Tuning a nanobody against a polyketide cyclase/dehydrase

The surface this nanobody covered was a stretch of strand and a neighbouring loop on a polyketide cyclase/dehydrase from Oscillospiraceae, a patch mixing hydrophobic and charged side chains. All structures and outcomes here were computed, and none was checked by experiment.

Target sequence: MKRERISQMAAVLHAPVEQVWNVVTDNTDWSWRSDLCAIKEKPDGVTFIEYPKKGSETVFRIVKKDPYRLYAFHMEHAMFTGEWTGEFSKAPSGGTCIVFTERLRIRNPVIWLLSFALMDLHGMQERYFHDLRVKLGEKSDEEA

Starting nanobody: EVQLVESGGGLVQAGGSLRLSCVASGIISNAYPMAWYRQPPGNERDWVATIFGDKTYYADSVKGRFTVSRDNAKNTLYLQMNSLEPEDTATYYCWDYSRMIWGQGTLVTVSS

Predicted starting complex, target first:
Amino acid sequence: MKRERISQMAAVLHAPVEQVWNVVTDNTDWSWRSDLCAIKEKPDGVTFIEYPKKGSETVFRIVKKDPYRLYAFHMEHAMFTGEWTGEFSKAPSGGTCIVFTERLRIRNPVIWLLSFALMDLHGMQERYFHDLRVKLGEKSDEEA
Amino acid sequence: EVQLVESGGGLVQAGGSLRLSCVASGIISNAYPMAWYRQPPGNERDWVATIFGDKTYYADSVKGRFTVSRDNAKNTLYLQMNSLEPEDTATYYCWDYSRMIWGQGTLVTVSS
Repeated sequence: MKRERISQMAAVLHAPVEQVWNVVTDNTDWSWRSDLCAIKEKPDGVTFIEYPKKGSETVFRIVKKDPYRLYAFHMEHAMFTGEWTGEFSKAPSGGTCIVFTERLRIRNPVIWLLSFALMDLHGMQERYFHDLRVKLGEKSDEEA
Repeated sequence: EVQLVESGGGLVQAGGSLRLSCVASGIISNAYPMAWYRQPPGNERDWVATIFGDKTYYADSVKGRFTVSRDNAKNTLYLQMNSLEPEDTATYYCWDYSRMIWGQGTLVTVSS
């Protein structure tokens, strides 16, 4: 049995897909992320490191970047490994549909059990989507 | 199942050139980053070069001497190595980031 946590979240944004893609994939303009202190890109062109405000860093390696359609990377952290996949498409309204999927494999079986109480993966995705809407100038303050 | 097969290694004198090939049994494209690594005798694998879309990246030790390229129609990754030095002696590996697979390697020996 795998020690795995899966969290998937979808949203419809008003911004066009090119703008949403550029914001999500630009590691040099990360200050819109409320959870980060920094992103450092490695010279190999595929590795970047996120330094969070709380906890230890995560190393990301880009495994697929198909512009405006699919962005995927592998994640390495002291407590887990995993994969992230972002699917992008044009909404019928002229905006963007996104579906982001995070699949984590927890290294320690005790931490795996506790992660259902201590790691709010859905809430982390909600924070990301909120920060993204604010960056895009969308109506984040009007949420019901 | 996708496999990567490197070829083109051999013995060459310092200052010489070699061209390595890595043939993939599956589709490669601009959406998939691919890289060359090398493992000198008795050492760990070191990153050499990456190709990702139309961009290329090089380790400082090979910049200006090595060129990575690919032919997507032939599912082949290339490494052109010029001005070879004895410290370039290593087994060279192809790496596919999306499938997380290595090739079997091809040995390059540079004699002085």

Residues are numbered sequentially along each chain, without an antibody numbering scheme. The target's strand ran through Ile62, Val63, Lys64, Lys65 and Asp66, and its loop through Pro43, Asp44, Gly45 and Val46. The binder faced them with Ala31, Tyr32 and Pro33 of CDR1, framework Trp47, Thr50, Phe52 and Tyr57 of CDR2, and Tyr97 and Ser98 of CDR3. Each trial mutated the running best, initially this starting design.

In the A31T/Y97I variant, predicted recognition of the target was poorer than in the running best. Binder Ala31 had rested against target Lys64 and Asp66, sharing a backbone hydrogen bond with Lys65, while binder Tyr97 had covered target Val46. Both replacements branch close to the backbone, but the variant could not be placed reliably, and neither mutation could be blamed alone.

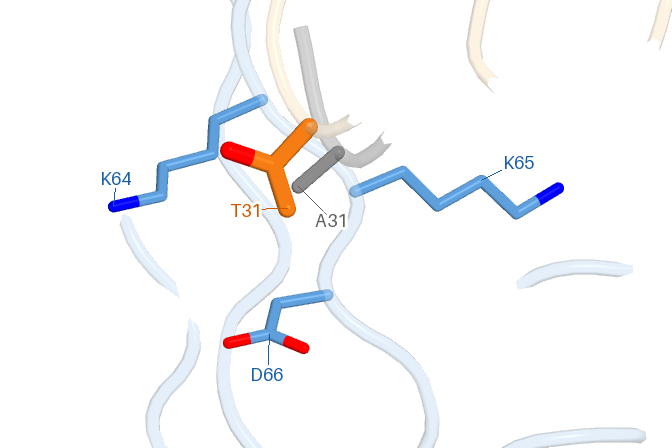
A31T is shown near target Lys64, Lys65 and Asp66, with the old side chain gray, the new one orange and the target's residues blue. These views use one predicted model apiece and draw its polar contacts as dashes; the text follows the consensus of the predictions, so the two can differ.

Per the model, T50K probably lowered affinity for the target. Binder Thr50 had hydrogen-bonded to the backbone of target Asp44, and the variant found no dependable binding position. Lysine might seem a natural partner for aspartate, but its long chain was perhaps a poor substitute for a short one reaching the backbone.

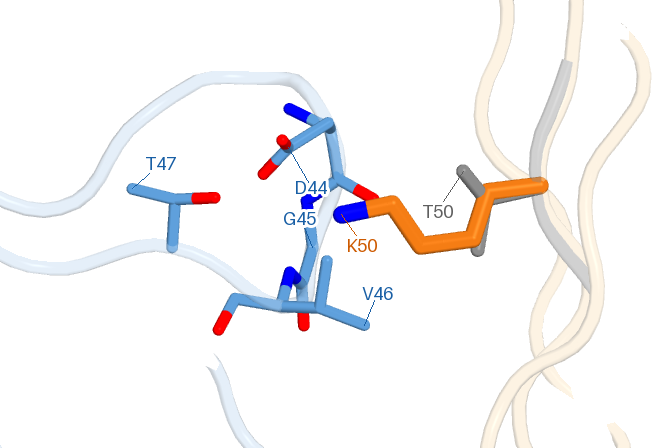
T50K is laid onto the earlier design's pose, beside target Asp44, Gly45, Val46 and Thr47.

F52L/Y97P, when compared with the running best, produced much tighter predicted binding. Binder Leu52 kept the phenylalanine's contacts with target Ile62 and Lys65 but let go of Val46. Binder Pro97 also left Val46, settling against target Arg61 with a backbone hydrogen bond. Elsewhere in the binder, Ser98 gained a hydrogen bond to the target's Val63 backbone, Met100 reached Arg61, and Pro33 lost Val63. Removing the rings may have let CDR3 sit better along the strand, though the credit could not be divided. Both mutations were carried forward.

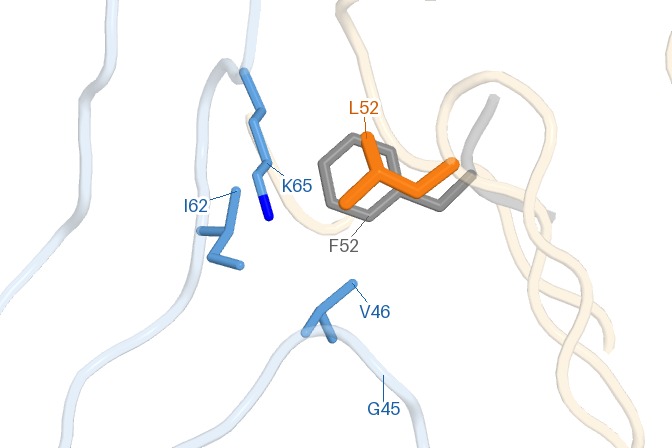
F52L is shown with target Gly45, Val46, Ile62 and Lys65.

With P97F, modelled recognition improved over the running best. The binder gave up the proline's contacts with target Arg61, but Phe97 lay against Val46, and binder Pro33 regained Val63. Covering a valine with a broad nonpolar ring was apparently worth more than the lost hydrogen bond. Phe97 was kept.

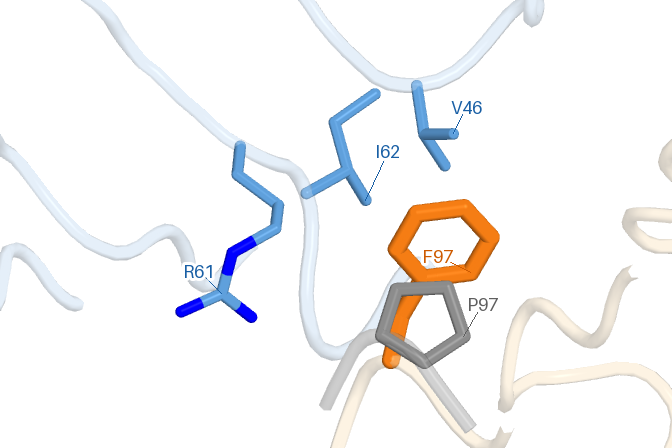
P97F is shown with target Val46, Arg61 and Ile62.

A31Y/F97D was predicted to lower affinity sharply. Binder Tyr31 retained the backbone bond and spread across target Lys64, Lys65, Asp66 and Pro67. Binder Asp97, however, only grazed target Val46, Ile62 and Val63, and binder Leu52 slipped off Ile62. A charge among hydrophobic side chains was a plausible cause, although the tyrosine may have contributed.

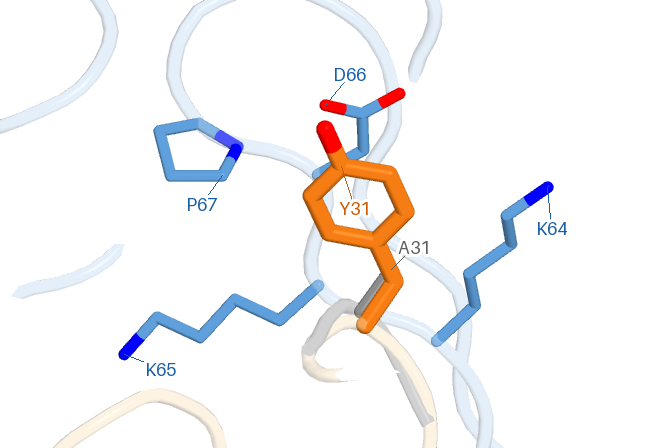
A31Y is shown with target Lys64, Lys65, Asp66 and Pro67.

Set against the running best, F97M gave far looser computed binding. Binder Met97 still touched target Val46, so the contacts alone did not explain the drop. A flexible chain may have covered the valine less effectively than a rigid, flat ring.

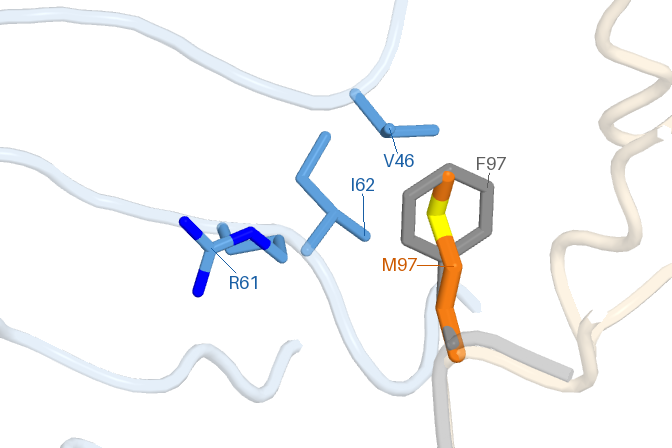
F97M is shown with target Val46, Arg61 and Ile62.

In the Y57I variant, predicted recognition was about equal to that of the running best. Binder Tyr57 had lain over target Asp44 and Gly45, whereas isoleucine merely brushed these and Pro43. Binder Phe97 picked up a contact with Asp44, possibly compensating. The ring seemed dispensable, but with no clear gain, Tyr57 stayed.

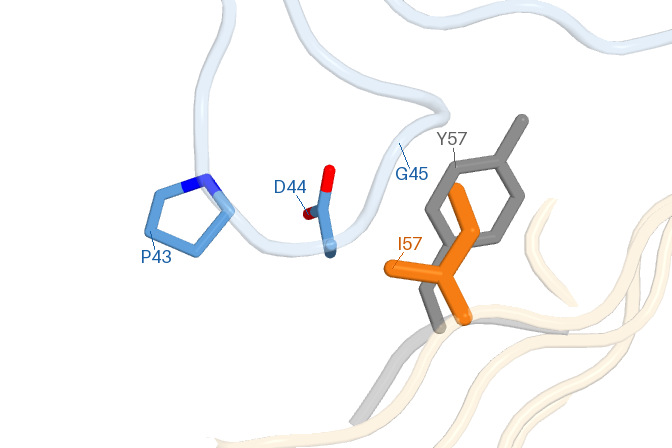
Y57I is shown with target Pro43, Asp44 and Gly45.

According to the model, A31S probably did little to alter affinity. Like alanine, binder Ser31 sat against target Lys64 and Asp66 and held the backbone bond with Lys65. That bond needs no particular side chain, and the added hydroxyl found no evident partner. Ala31 remained.

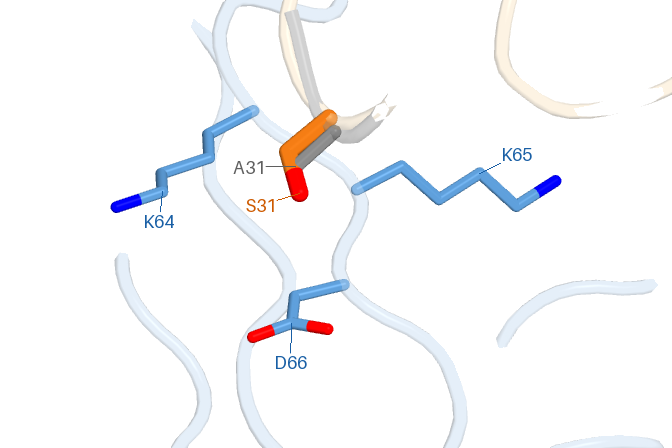
A31S is shown with target Lys64, Lys65 and Asp66.

Y32I, compared with the running best, produced tighter predicted binding. Binder Tyr32 had hydrogen-bonded to target Lys64 and leaned against it, while isoleucine only skimmed Val63 and Lys64. Next door, binder Pro33 gained a contact with target Ile62. The smaller residue may have let CDR1 settle onto the hydrophobic part of the strand, and a hydrogen bond to an exposed lysine is often worth little because water competes for it. Ile32 joined the running best.

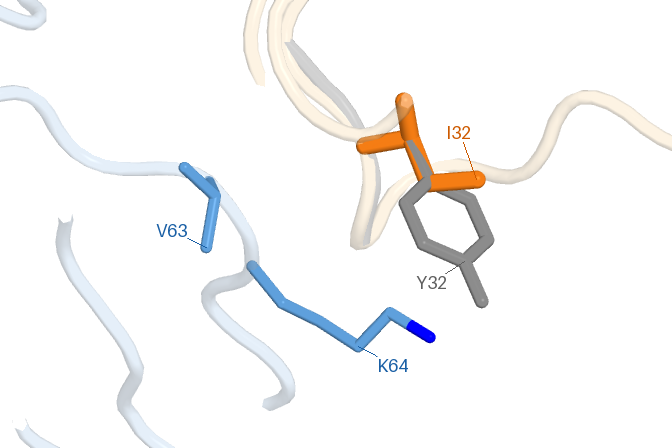
Y32I is shown with target Val63 and Lys64.

With I32K, modelled recognition was far poorer. The light contact of binder Ile32 with target Val63 and Lys64 gave way to a complex with no trustworthy arrangement. Repulsion between the new lysine and Lys64 was a reasonable suspect.

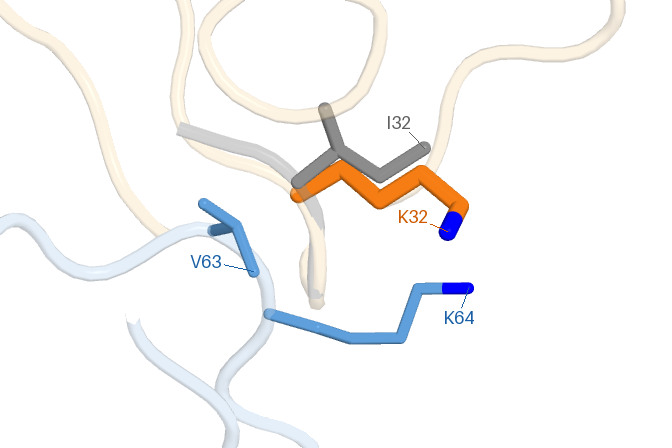
I32K is laid onto the earlier design's pose, beside target Val63 and Lys64.

Per the model, A31N probably lowered affinity. Binder Asn31 preserved the backbone bond with target Lys65 and the contact with Asp66, and also touched Lys64, which alanine no longer did in the running best. These contacts did not account for the loss, though the larger amide may have shed water without gaining a hydrogen bond.

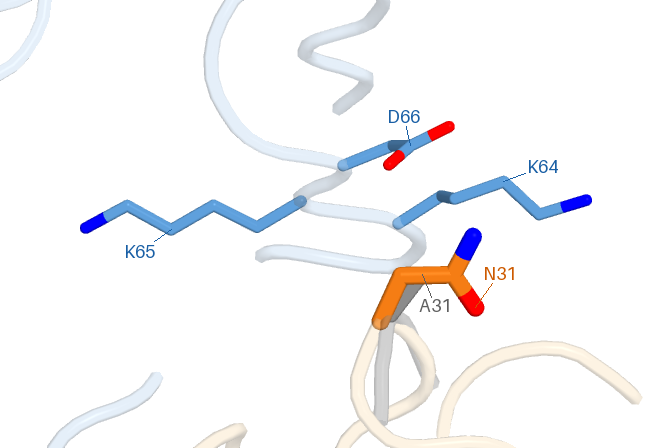
A31N is shown with target Lys64, Lys65 and Asp66.

Relative to the running best, F97L led to looser predicted binding. Binder Leu97 still met target Val46 and added Arg61, but binder Pro33 lost Ile62. As with methionine, hydrophobicity alone seemed insufficient, suggesting that the ring's shape mattered.

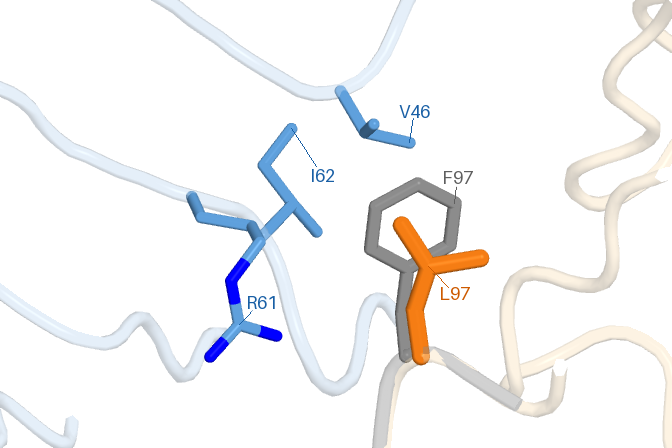
F97L is shown with target Val46, Arg61 and Ile62.

In the T50W variant, computed recognition fell far below that of the running best. The mutation removed the binder hydroxyl that bonded to the target's Asp44 backbone, and no credible complex emerged. Together with the lysine result, this suggested a tight spot suited to a short hydrogen-bonding side chain.

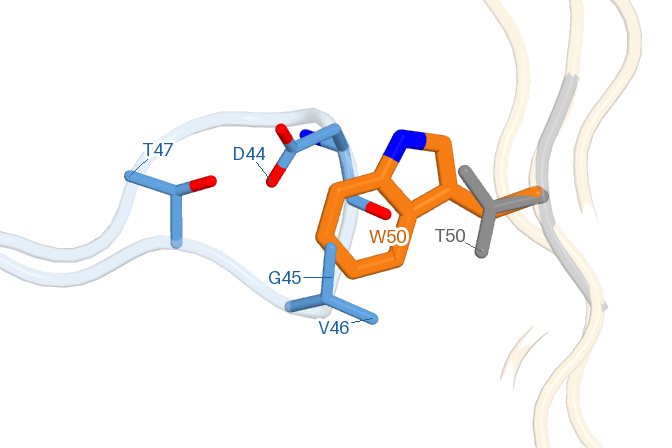
T50W is laid onto the earlier design's pose, beside target Asp44, Gly45, Val46 and Thr47.

Y57R was expected, from the model, to reduce affinity greatly. Binder Arg57 lay against target Asp44 and Gly45 just as tyrosine had, with no salt bridge apparent, so the contacts left the result unexplained. Since isoleucine had been tolerated, the charge was a likelier culprit than the missing ring.

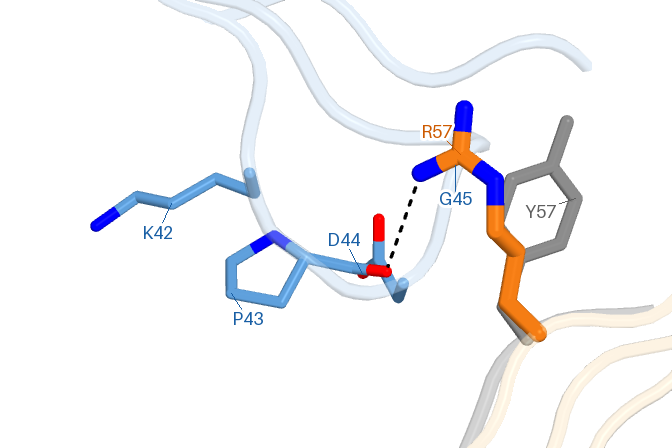
Y57R is shown with target Lys42, Pro43, Asp44 and Gly45.

L52W/Y57F, compared with the running best, produced much looser predicted binding. Binder Leu52 had fitted against target Ile62 and Lys65, and binder Tyr57 against Asp44 and Gly45, but the variant's placement was uncertain. Crowding by tryptophan seemed more likely than harm from losing a hydroxyl, though neither mutation was tested alone.

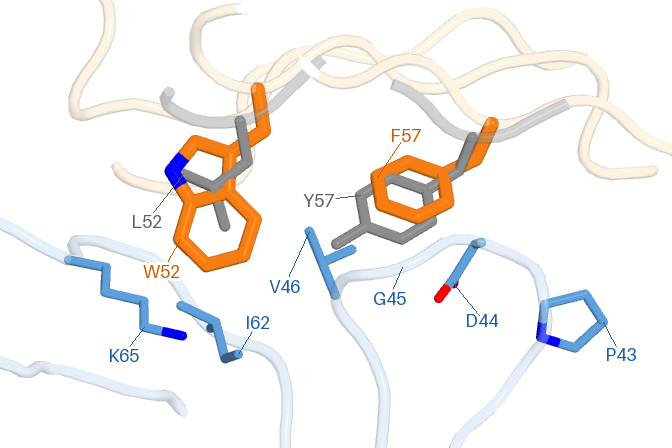
L52W/Y57F is shown with target Pro43, Asp44, Gly45, Val46, Ile62 and Lys65.

When F97M was tried with Ile32 now in place, predicted recognition was far poorer than in the running best. Binder Met97 touched target Val46 and Val63, while binder Leu52 lost Ile62. Methionine had thus fallen short in both backgrounds, supporting a preference for the ring.

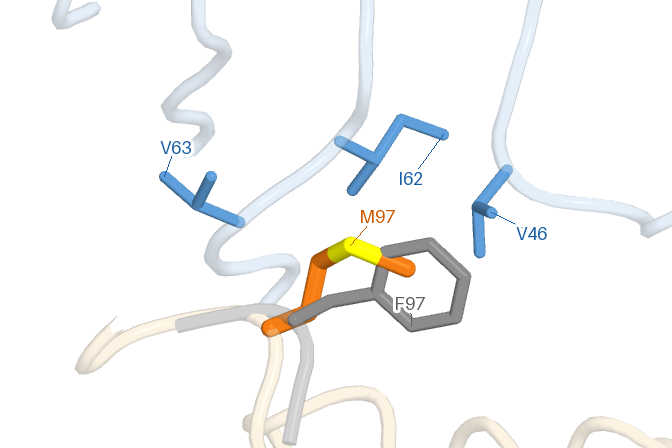
F97M is shown with target Val46, Ile62 and Val63.

The best design overall carried Y32I/F52L/Y97F. It had a confidently modelled interface and was predicted to bind far better than the start.

Final nanobody: EVQLVESGGGLVQAGGSLRLSCVASGIISNAIPMAWYRQPPGNERDWVATILGDKTYYADSVKGRFTVSRDNAKNTLYLQMNSLEPEDTATYYCWDFSRMIWGQGTLVTVSS

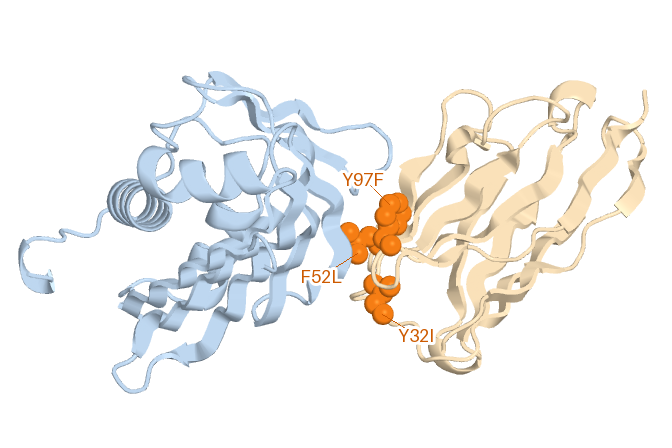
The whole final complex is shown with the target pale blue, the binder pale orange and the side chains that differ from the start as orange spheres.

The predictions favor a binder that covers the target's Val46, Ile62 and Val63 with well-fitted nonpolar side chains: phenylalanine at binder position 97, proline at 33 and leucine at 52, although Pro33 was never varied and Leu52 arrived with another mutation. Around these, they favor hydrogen bonds to the target's backbone, from binder Thr50 to Asp44, Ser98 to Val63, and a small residue at 31, alanine or serine, to Lys65. Binder position 32 did best with isoleucine, position 57 accepted tyrosine or isoleucine, and the unchanged Trp47 rested against target Pro43 and Asp44. The predictions argue against bulk at 50 and possibly 52, asparagine at 31, and methionine or leucine at 97. They also discourage positive charge at 32, 50 and 57, even where the target's Asp44 seems to invite it.